The binder covers a mostly helical face of a hemerythrin family protein from Rhodocyclaceae. Two helical stretches and the loop between them form a surface with aliphatic and aromatic side chains in the middle and charged ones around the edges.

Target sequence: MDEVPHGLLPTELMIGHPEVDAQHDEIFCRIETLKAVMLEDGQPHHAEFDALIAFFELHFATEEACAQAAGIDFSAHAREHLKSLRILSRAVADLRDGRLDLRTFLRYLEYWFEQHINDFDKALGHRLEDARARGSRSLRSPAGIGLSA

Starting binder, a three-helix minibinder of 65 residues: MSRRELKRRIARTLEFYYRLFFESDDNDEAIAAVAAANGGESVAEFRRRRRRRFERFLADLLDDL

This is the structural model for those sequences.
């Protein structure tokens, strides 16, 4: 049984890589959970936000590892990740110093991450799929004759 | 603080973060590649489309306040 359901990740945002898709879904789930507890108690929840940012970092490392293993040039995508992590670190400080409202920023972060998936991760997903299919063609797994891929 | 003043402060803050994430001048090669993959848009067309999406998001967010 798969341990991570794809409950909040829209089909249009799936890239077709189970580990990456599960992490995308986890990020949206964490954002929704944090929005809900903040609405309930009005507290800043700094530790939970820090954990979300740490999960973004883990997720970016996962994508890089997948790209490296598949021989995909990830340099421009990695630059975007580093920029994003610097900005998120600034947001952590702004939240702690009261310059940024957490509920408002969580809505922005959800919007931003959707754009990031659409702009970068879908392209990665296509290239990962191509690399996997190339490996299957080397093993002579023809479609439509009953041979599994 | 009035609701109008709150909305202006939030809009300025989100505009700041939008520009940090999407309008820094450090990754044009990646944006050109993404724009090409999205139907052959120029970088300028891609940035305009992204801006329009942000403006709709911001308007919706401010209406919820």
């Amino acid at each position: 049984m798969d341990e991570v359901p794809h409950g909040l990740l829209p089909t249009e945002l799936m890239i077709g890589h189970p580990e990456v898709d599960a992490q995308h879904d986890e990020i949206f789930c964490r954002i929704e959970t944090l929005k809900a507890v903040m609405l309930e108690d009005g507290q800043p929840h700094h530790a939970e936000f820090d954990a979300l940012i740490a999960f973004f970092e883990l997720h970016f490392a996962t994508e890089e590892a997948c790209a490296q293993a598949a021989g995909i040039d990830f340099s421009a995508h990695a630059r975007e990740h580093l920029k994003s992590l610097r900005i998120l670190s600034r947001a952590v400080a702004d939240l702690r110093d009261g310059r940024l409202d957490l509920r408002t920023f969580l809505r922005y972060l959800e919007y931003w991450f959707e754009q990031h998936i659409n702009d970068f991760d879908k392209a990665l997903g296509h290239r990962l799929e191509d690399a996997r299919a190339r490996g299957s063609r080397s093993l002579r797994s023809p479609a439509g004759i009953g041979l599994s891929a | 603080m009035s609701r109008r003043e709150l909305k202006r402060r939030i809009a300025r803050t989100l505009e700041f973060y939008y520009r940090l994430f999407f309008e820094s001048d450090d990754n044009d090669e990646a944006i050109a590649a993404v724009a090409a993959a999205n139907g052959g848009e120029s970088v300028a067309e891609f940035r305009r489309r992204r801006r329009r999406r942000f403006e709709r998001f911001l308007a919706d967010l401010l209406d919820d306040l």

On the target, one stretch runs from A76 to D94 and presents I87 and A91, the loop carries L100 and D101, and the other stretch, from T104 to F120, presents F105, Y108, Y111 and W112. The binder's first helix lies across both stretches, its second reaches A76 and F120, and its third follows the target from R107 to D119. Residues numbered up to 65 belong to the binder, and all higher numbers to the target.

Every structure and outcome here is computed, and none has been checked by experiment. Each round mutates the current lead, the best design up to that point, and is judged against it.

## Round 1: position 6

L6->R is predicted to be helpful. The leucine, early in the binder's first helix, makes no lasting contact with the target, whereas the arginine forms a salt bridge with D101 in the target's loop. A long, positively charged side chain suits an exposed carboxylate, and this pairing is the likely source of the gain.

Nearby, binder I10 now rests against target T104, and L14 moves from T104 to F105. Binder Y17 gives up Y108 but adds a hydrogen bond to the backbone of A91. The mutation is carried forward into the current lead.

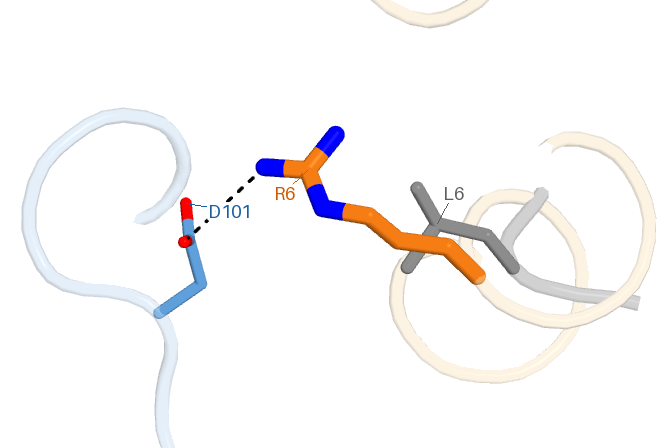
L6->R beside target D101, with the old side chain in gray, the new one in orange and target residues in blue. In every panel, a dashed line is a polar contact in that particular model; the discussion ignores those that don't recur across predictions.

## Round 2: positions 6 and 10

R6->V with I10->Y underperforms in silico. Valine is short and uncharged, so the salt bridge to target D101 disappears. The tyrosine, despite its size, fails to keep the isoleucine's contact with T104. Binder T13 and Y17 reach T104 instead, while L14 loses F105 and Y108, and F16 loses R90. Losing the bridge plausibly contributes, but the two mutations cannot be separated, and neither is kept.

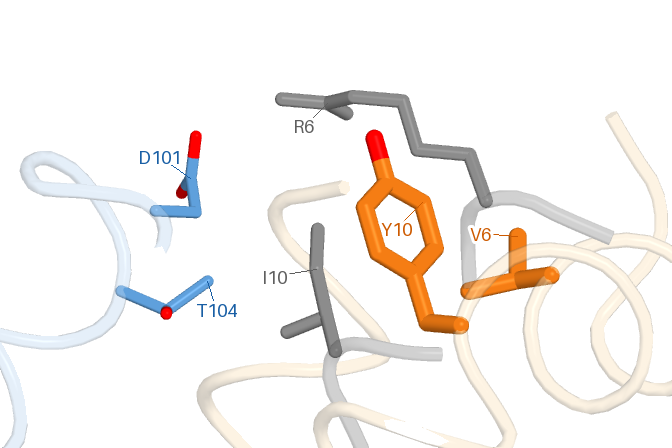
R6->V and I10->Y, shown with target D101 and T104.

## Round 3: position 21

For F21->L, predicted affinity is lower. The phenylalanine, late in the first helix, sits between the target's two helical stretches, touching S84, I87 and L88 on one side and Y108 and W112 on the other. Leucine keeps the backbone hydrogen bond to K83 and the contacts with S84, I87 and W112, but falls short of L88 and Y108. Binder L14 also loses F105, and D26 loses K83. In this model the smaller side chain appears to fill the site less completely. F21 stays.

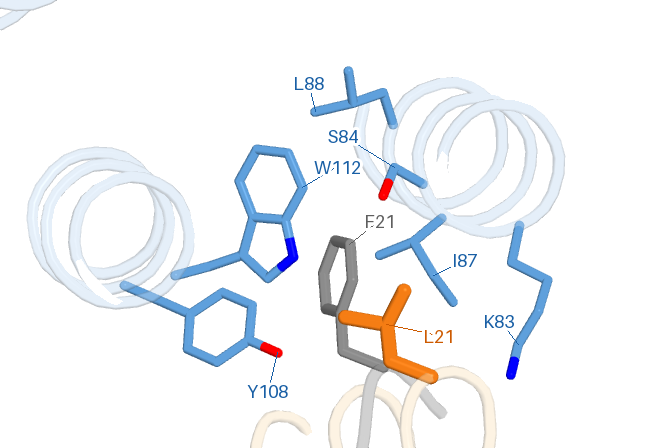
F21->L among target K83, S84, I87, L88, Y108 and W112.

## Round 4: position 65

L65->W is predicted to be very harmful. This is the binder's last residue, just past the third helix, and both leucine and tryptophan only graze target T104, so the local contacts do not explain so large a drop. The visible losses are in the first helix: R6 parts from target D101, I10 from T104 and L14 from F105, with L14 returning to T104. The bulky indole may disturb how that helix sits against the loop. The mutation is dropped.

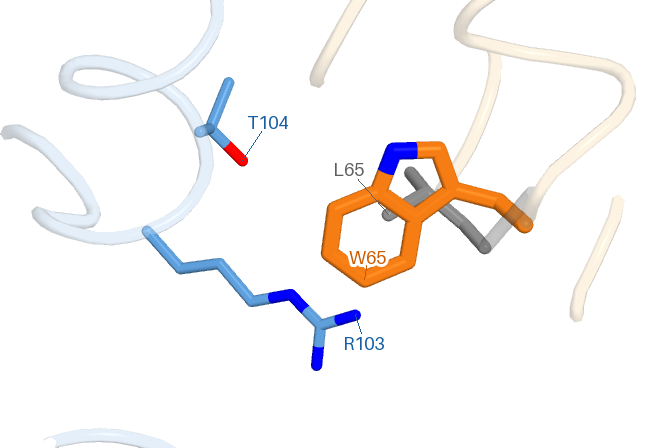
L65->W near target R103 and T104.

## Round 5: positions 50 and 53

The predicted effect of R50->K with R53->Q is positive. Both lie in the binder's third helix. Before, R50 forms a salt bridge with target D119 and R53 donates a hydrogen bond to Q115. Afterward, K50 does both jobs, and Q53 only brushes Y111 and Q115. Elsewhere, binder I10 gains target D101 and Y18 gains Y108, while F54 loses its packing against Y111.

Lysine's flexible chain may place its charge well between the carboxylate and the amide, and removing a neighboring positive charge may ease repulsion within the helix. Neither mutation is tested alone, so the credit belongs to the pair. Both join R6 in the current lead.

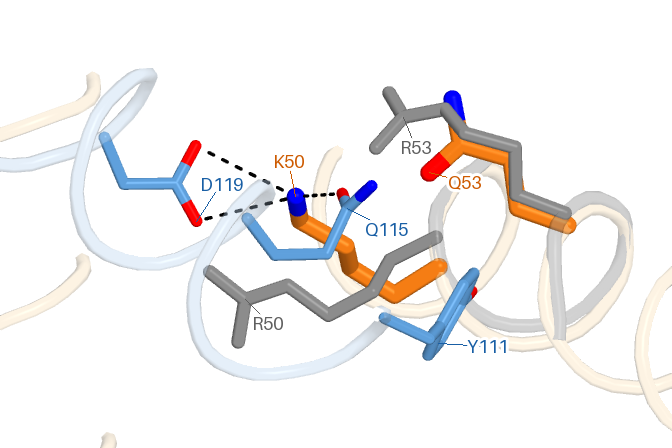
R50->K and R53->Q facing target Y111, Q115 and D119.

## Round 6: positions 17 and 20

Y17->L with L20->W is expected to reduce affinity. In the middle of the first helix, the tyrosine lies against target I87, R90, A91 and F105 and hydrogen bonds to D94 and the backbone of A91. Leucine can make neither bond and touches only F105 and Y108. The tryptophan extends position 20 from I87 alone to L88, F105, Y108 and W112 as well.

The binder also settles differently: R9 moves onto the target's loop at G98 and L100, while I10 and L14 lose contacts along the T104 to Y108 stretch. The tryptophan's wider reach does not appear to offset these losses, and the pair is set aside.

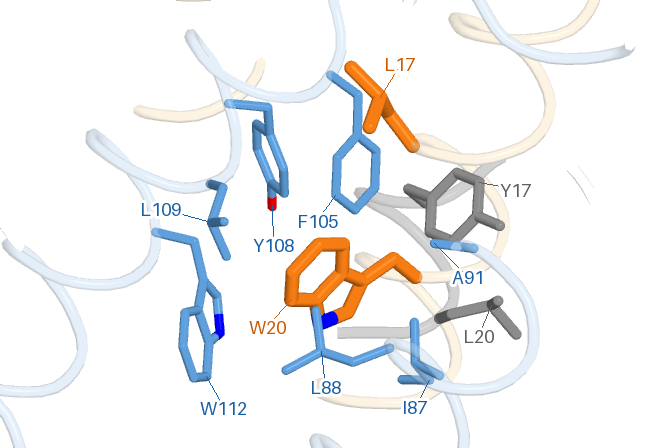
Y17->L and L20->W with target I87, L88, A91, F105, Y108 and W112.

## Round 7: position 17

With Y17->G, predicted affinity is much lower. Glycine removes the ring that covers target I87, R90, A91 and F105, along with the hydrogen bonds to A91 and D94, leaving a marginal contact with Y108. The binder again moves, with R9 turning to the target's loop as I10 loses T104, L14 loses F105 and F16 loses R90.

Both replacements of Y17 come with a displaced binder, which suggests that the tyrosine holds the first helix in register. Glycine's poor helix propensity may add to the cost. The current lead keeps Y17.

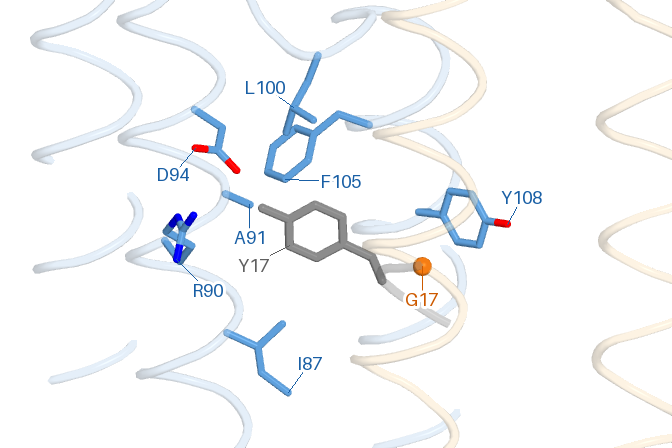
Y17->G with target I87, R90, A91, D94, L100, F105 and Y108.

## Round 8: positions 20 and 21

L20->E together with F21->L has a negative predicted effect. The glutamate still lies against target I87, as the leucine does. Position 21 changes more: L21 touches only K83 and I87, giving up S84, Y108, W112 and the backbone hydrogen bond to K83. Binder I10 and L14 also lose contacts, though R49 gains a salt bridge with target D119. Trimming two adjacent hydrophobic side chains at once may loosen the helix's grip, but this round cannot apportion the loss. Neither mutation is retained.

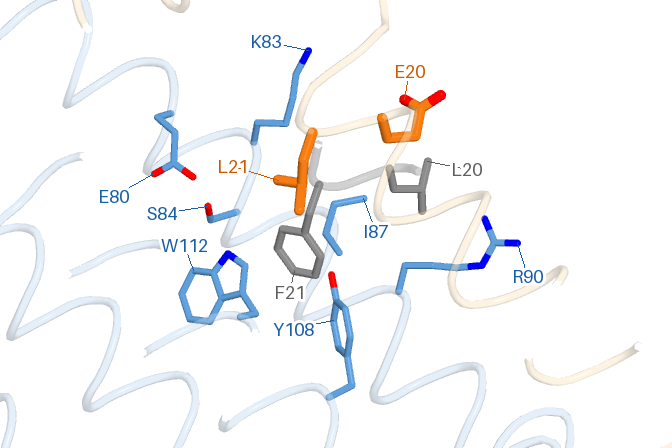
L20->E and F21->L near target K83, S84, I87, R90, Y108 and W112.

## Round 9: position 38

N38->H leaves predicted affinity about the same. The asparagine, in the loop after the binder's second helix, is at the very edge of target D119, and the histidine makes no consistent contact. There seems to be little here to lose, and the current lead is unchanged.

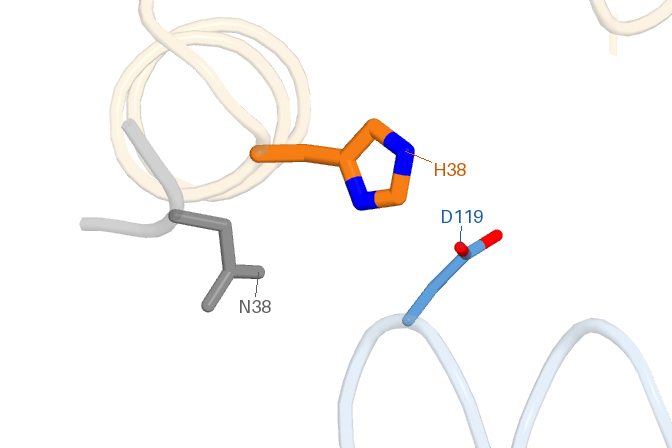
N38->H near target D119.

## Round 10: positions 14 and 22

L14->W with F22->N is predicted to be harmful. In the first helix, the tryptophan keeps the leucine's contacts with target F105 and Y108, adds L100 and T104, and hydrogen bonds to T104. The small, polar asparagine abandons the phenylalanine's contacts with W112 and Q115. Binder Y17 also loses F105 and its bond to the A91 backbone.

Uncovering W112 could be the cost, or the indole could be crowding Y17, and the paired result cannot distinguish these. Both mutations are discarded.

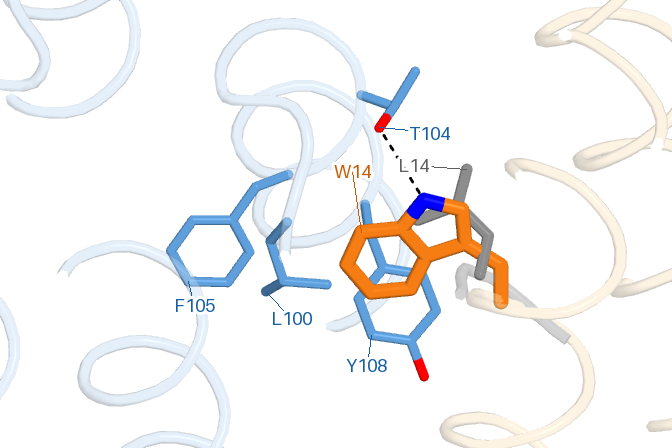
L14->W with target L100, T104, F105 and Y108.

## Round 11: positions 4 and 20

R4->E with L20->E is predicted to be harmless, though no improvement. Position 4, near the start of the first helix, stays clear of the target with either charge. E20 preserves the contact with target I87, probably through the methylene groups of its side chain, and binder N27 gains a hydrogen bond to R79. With F21 in place, glutamate at 20 appears tolerable. The current lead stands.

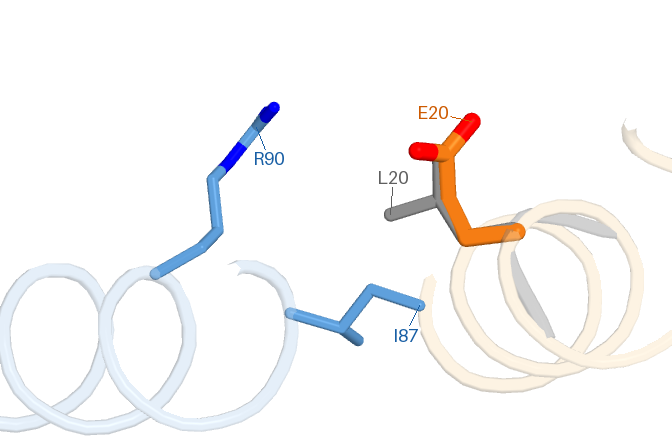
L20->E beside target I87 and R90.

## Round 12: positions 9 and 55

R9->Q with E55->Q performs about as well in silico as the current lead. These positions, in the first and third helices, do not engage the target before or after, which probably explains why neutralizing both matters so little. The pair is not adopted.

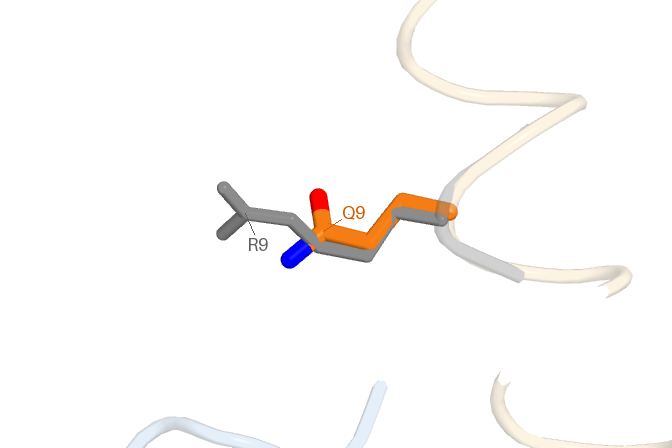
R9->Q, with no target residue close enough to be drawn.

## Round 13: positions 20 and 49

The predicted effect of L20->E with R49->K is neutral. Glutamate again keeps the contact with target I87 and forms no salt bridge, although R90 is nearby. In the third helix, neither arginine nor lysine at 49 holds on to the target. The interface is essentially preserved, and nothing is carried forward.

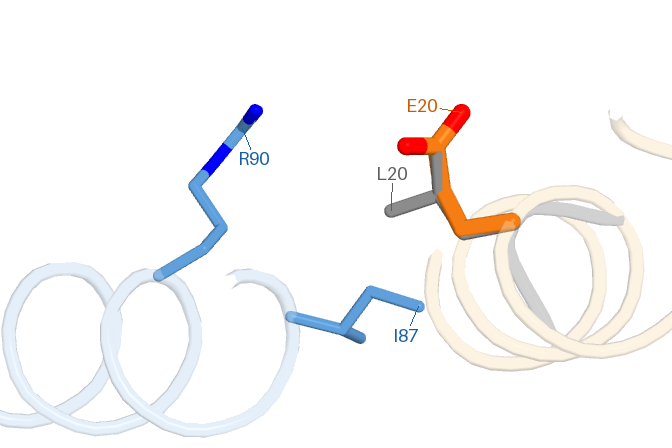
L20->E with target I87 and R90.

## Round 14: position 34

V34->A is expected to neither enhance nor reduce affinity appreciably. From the binder's second helix, alanine reaches target D119 and F120 just as valine does. A methyl group seems sufficient for this contact, and alanine is well suited to a helix. V34 remains in the current lead.

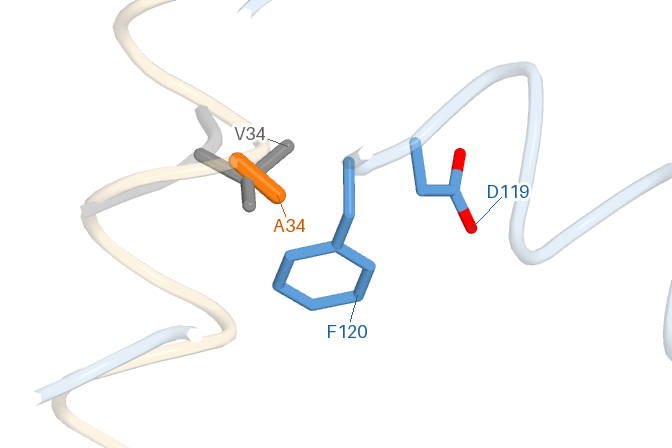
V34->A against target D119 and F120.

## Round 15: position 9

R9->Q on its own makes little predicted difference. Neither side chain has a stable partner on the target. R9 does reach the target's loop in rounds 6 to 8, but those designs underperform in silico, and the current lead does not appear to rely on it. The mutation is not taken up.

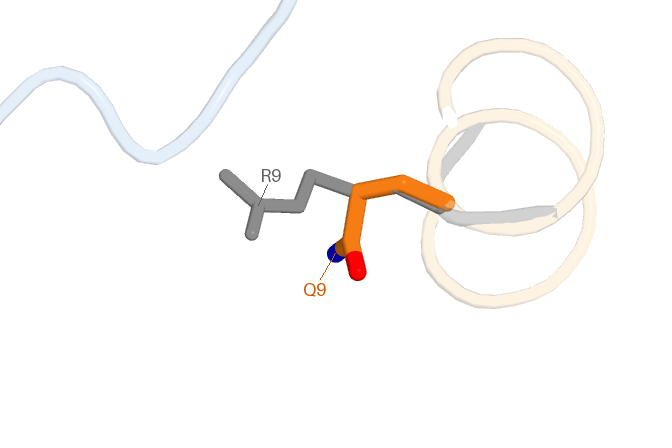
R9->Q, shown without target residues because none lies near enough.

## Round 16: position 20

Predicted affinity is essentially unchanged by L20->V. The shorter, branched valine still meets target I87, and binder Y17 picks up Y108. Leucine, glutamate and valine all make this same contact, suggesting a partly exposed position with loose requirements. L20 is retained.

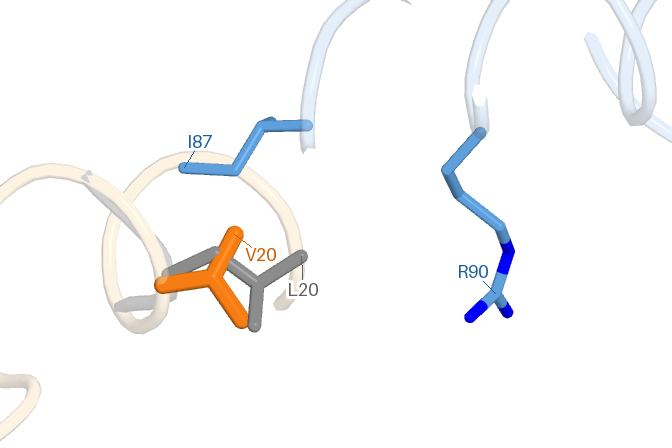
L20->V next to target I87 and R90.

## Round 17: position 21

F21->L, now made alone on a lead containing K50 and Q53, is predicted to be harmless, with no gain. Leucine reproduces the phenylalanine's backbone hydrogen bond to target K83 and its contacts with S84, I87, Y108 and W112.

In rounds 3 and 8, where predicted affinity falls, L21 loses Y108. Here it keeps Y108, and F21 in this lead already lacks the L88 contact. Leucine therefore seems adequate when it still spans both target stretches, though the contacts do not show why it manages that only here. The current lead keeps F21.

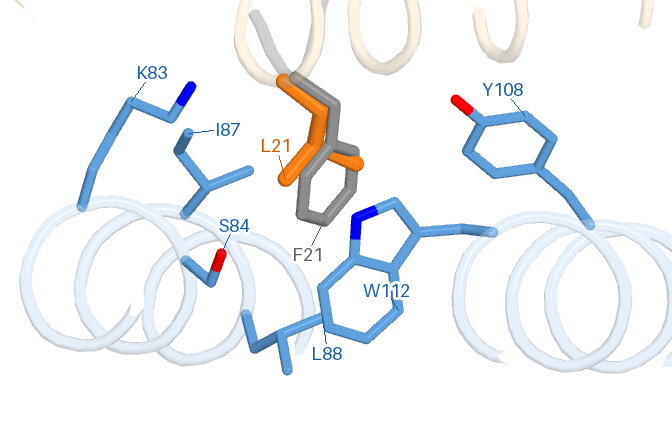
F21->L surrounded by target K83, S84, I87, L88, Y108 and W112.

## The resulting design

The best design overall is the lead from round 5, carrying L6->R, R50->K and R53->Q. It outperforms the starting binder in silico, and its interface is predicted with confidence.

Final sequence: MSRRERKRRIARTLEFYYRLFFESDDNDEAIAAVAAANGGESVAEFRRRKRRQFERFLADLLDDL

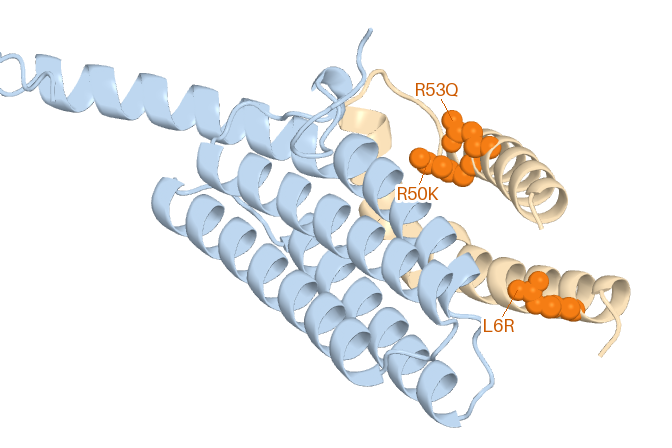
The whole final complex, with the target in pale blue, the binder in pale orange and the side chains that differ from the start as orange spheres.

## What this target wants

The predictions favor a first helix that lays hydrophobic side chains across the target's central patch. Binder Y17 has the clearest support, combining a ring over I87, R90, A91 and F105 with hydrogen bonds to D94 and A91. Position 21 should be hydrophobic and reach from I87 to Y108 and W112, which phenylalanine does more reliably than leucine. I10, L14 and F22 are best left in place, though they are only mutated in pairs.

At the edges, the models favor positive charges opposite the target's aspartates: arginine at 6 for D101, and lysine at 50, accompanied by glutamine at 53, for D119 and Q115. The rest of the modelled interface is untested by mutation. It includes binder F54, F57 and L61 along the target's T104 to Y111 stretch, and salt bridges from binder D26, E29 and D64 to target R86, R79 and R107.

Binder positions 4, 9, 38, 49 and 55 tolerate the substitutions tried, as do 34 with alanine and 20 with valine or glutamate, but none offers a predicted gain. The predictions argue against removing Y17, placing tryptophan at 65, or combining E20 with L21. They also caution against adding bulk just to enlarge the contact surface, since the designs with tryptophan at 14 or 20 touch more of the target at that position and still have lower predicted affinity.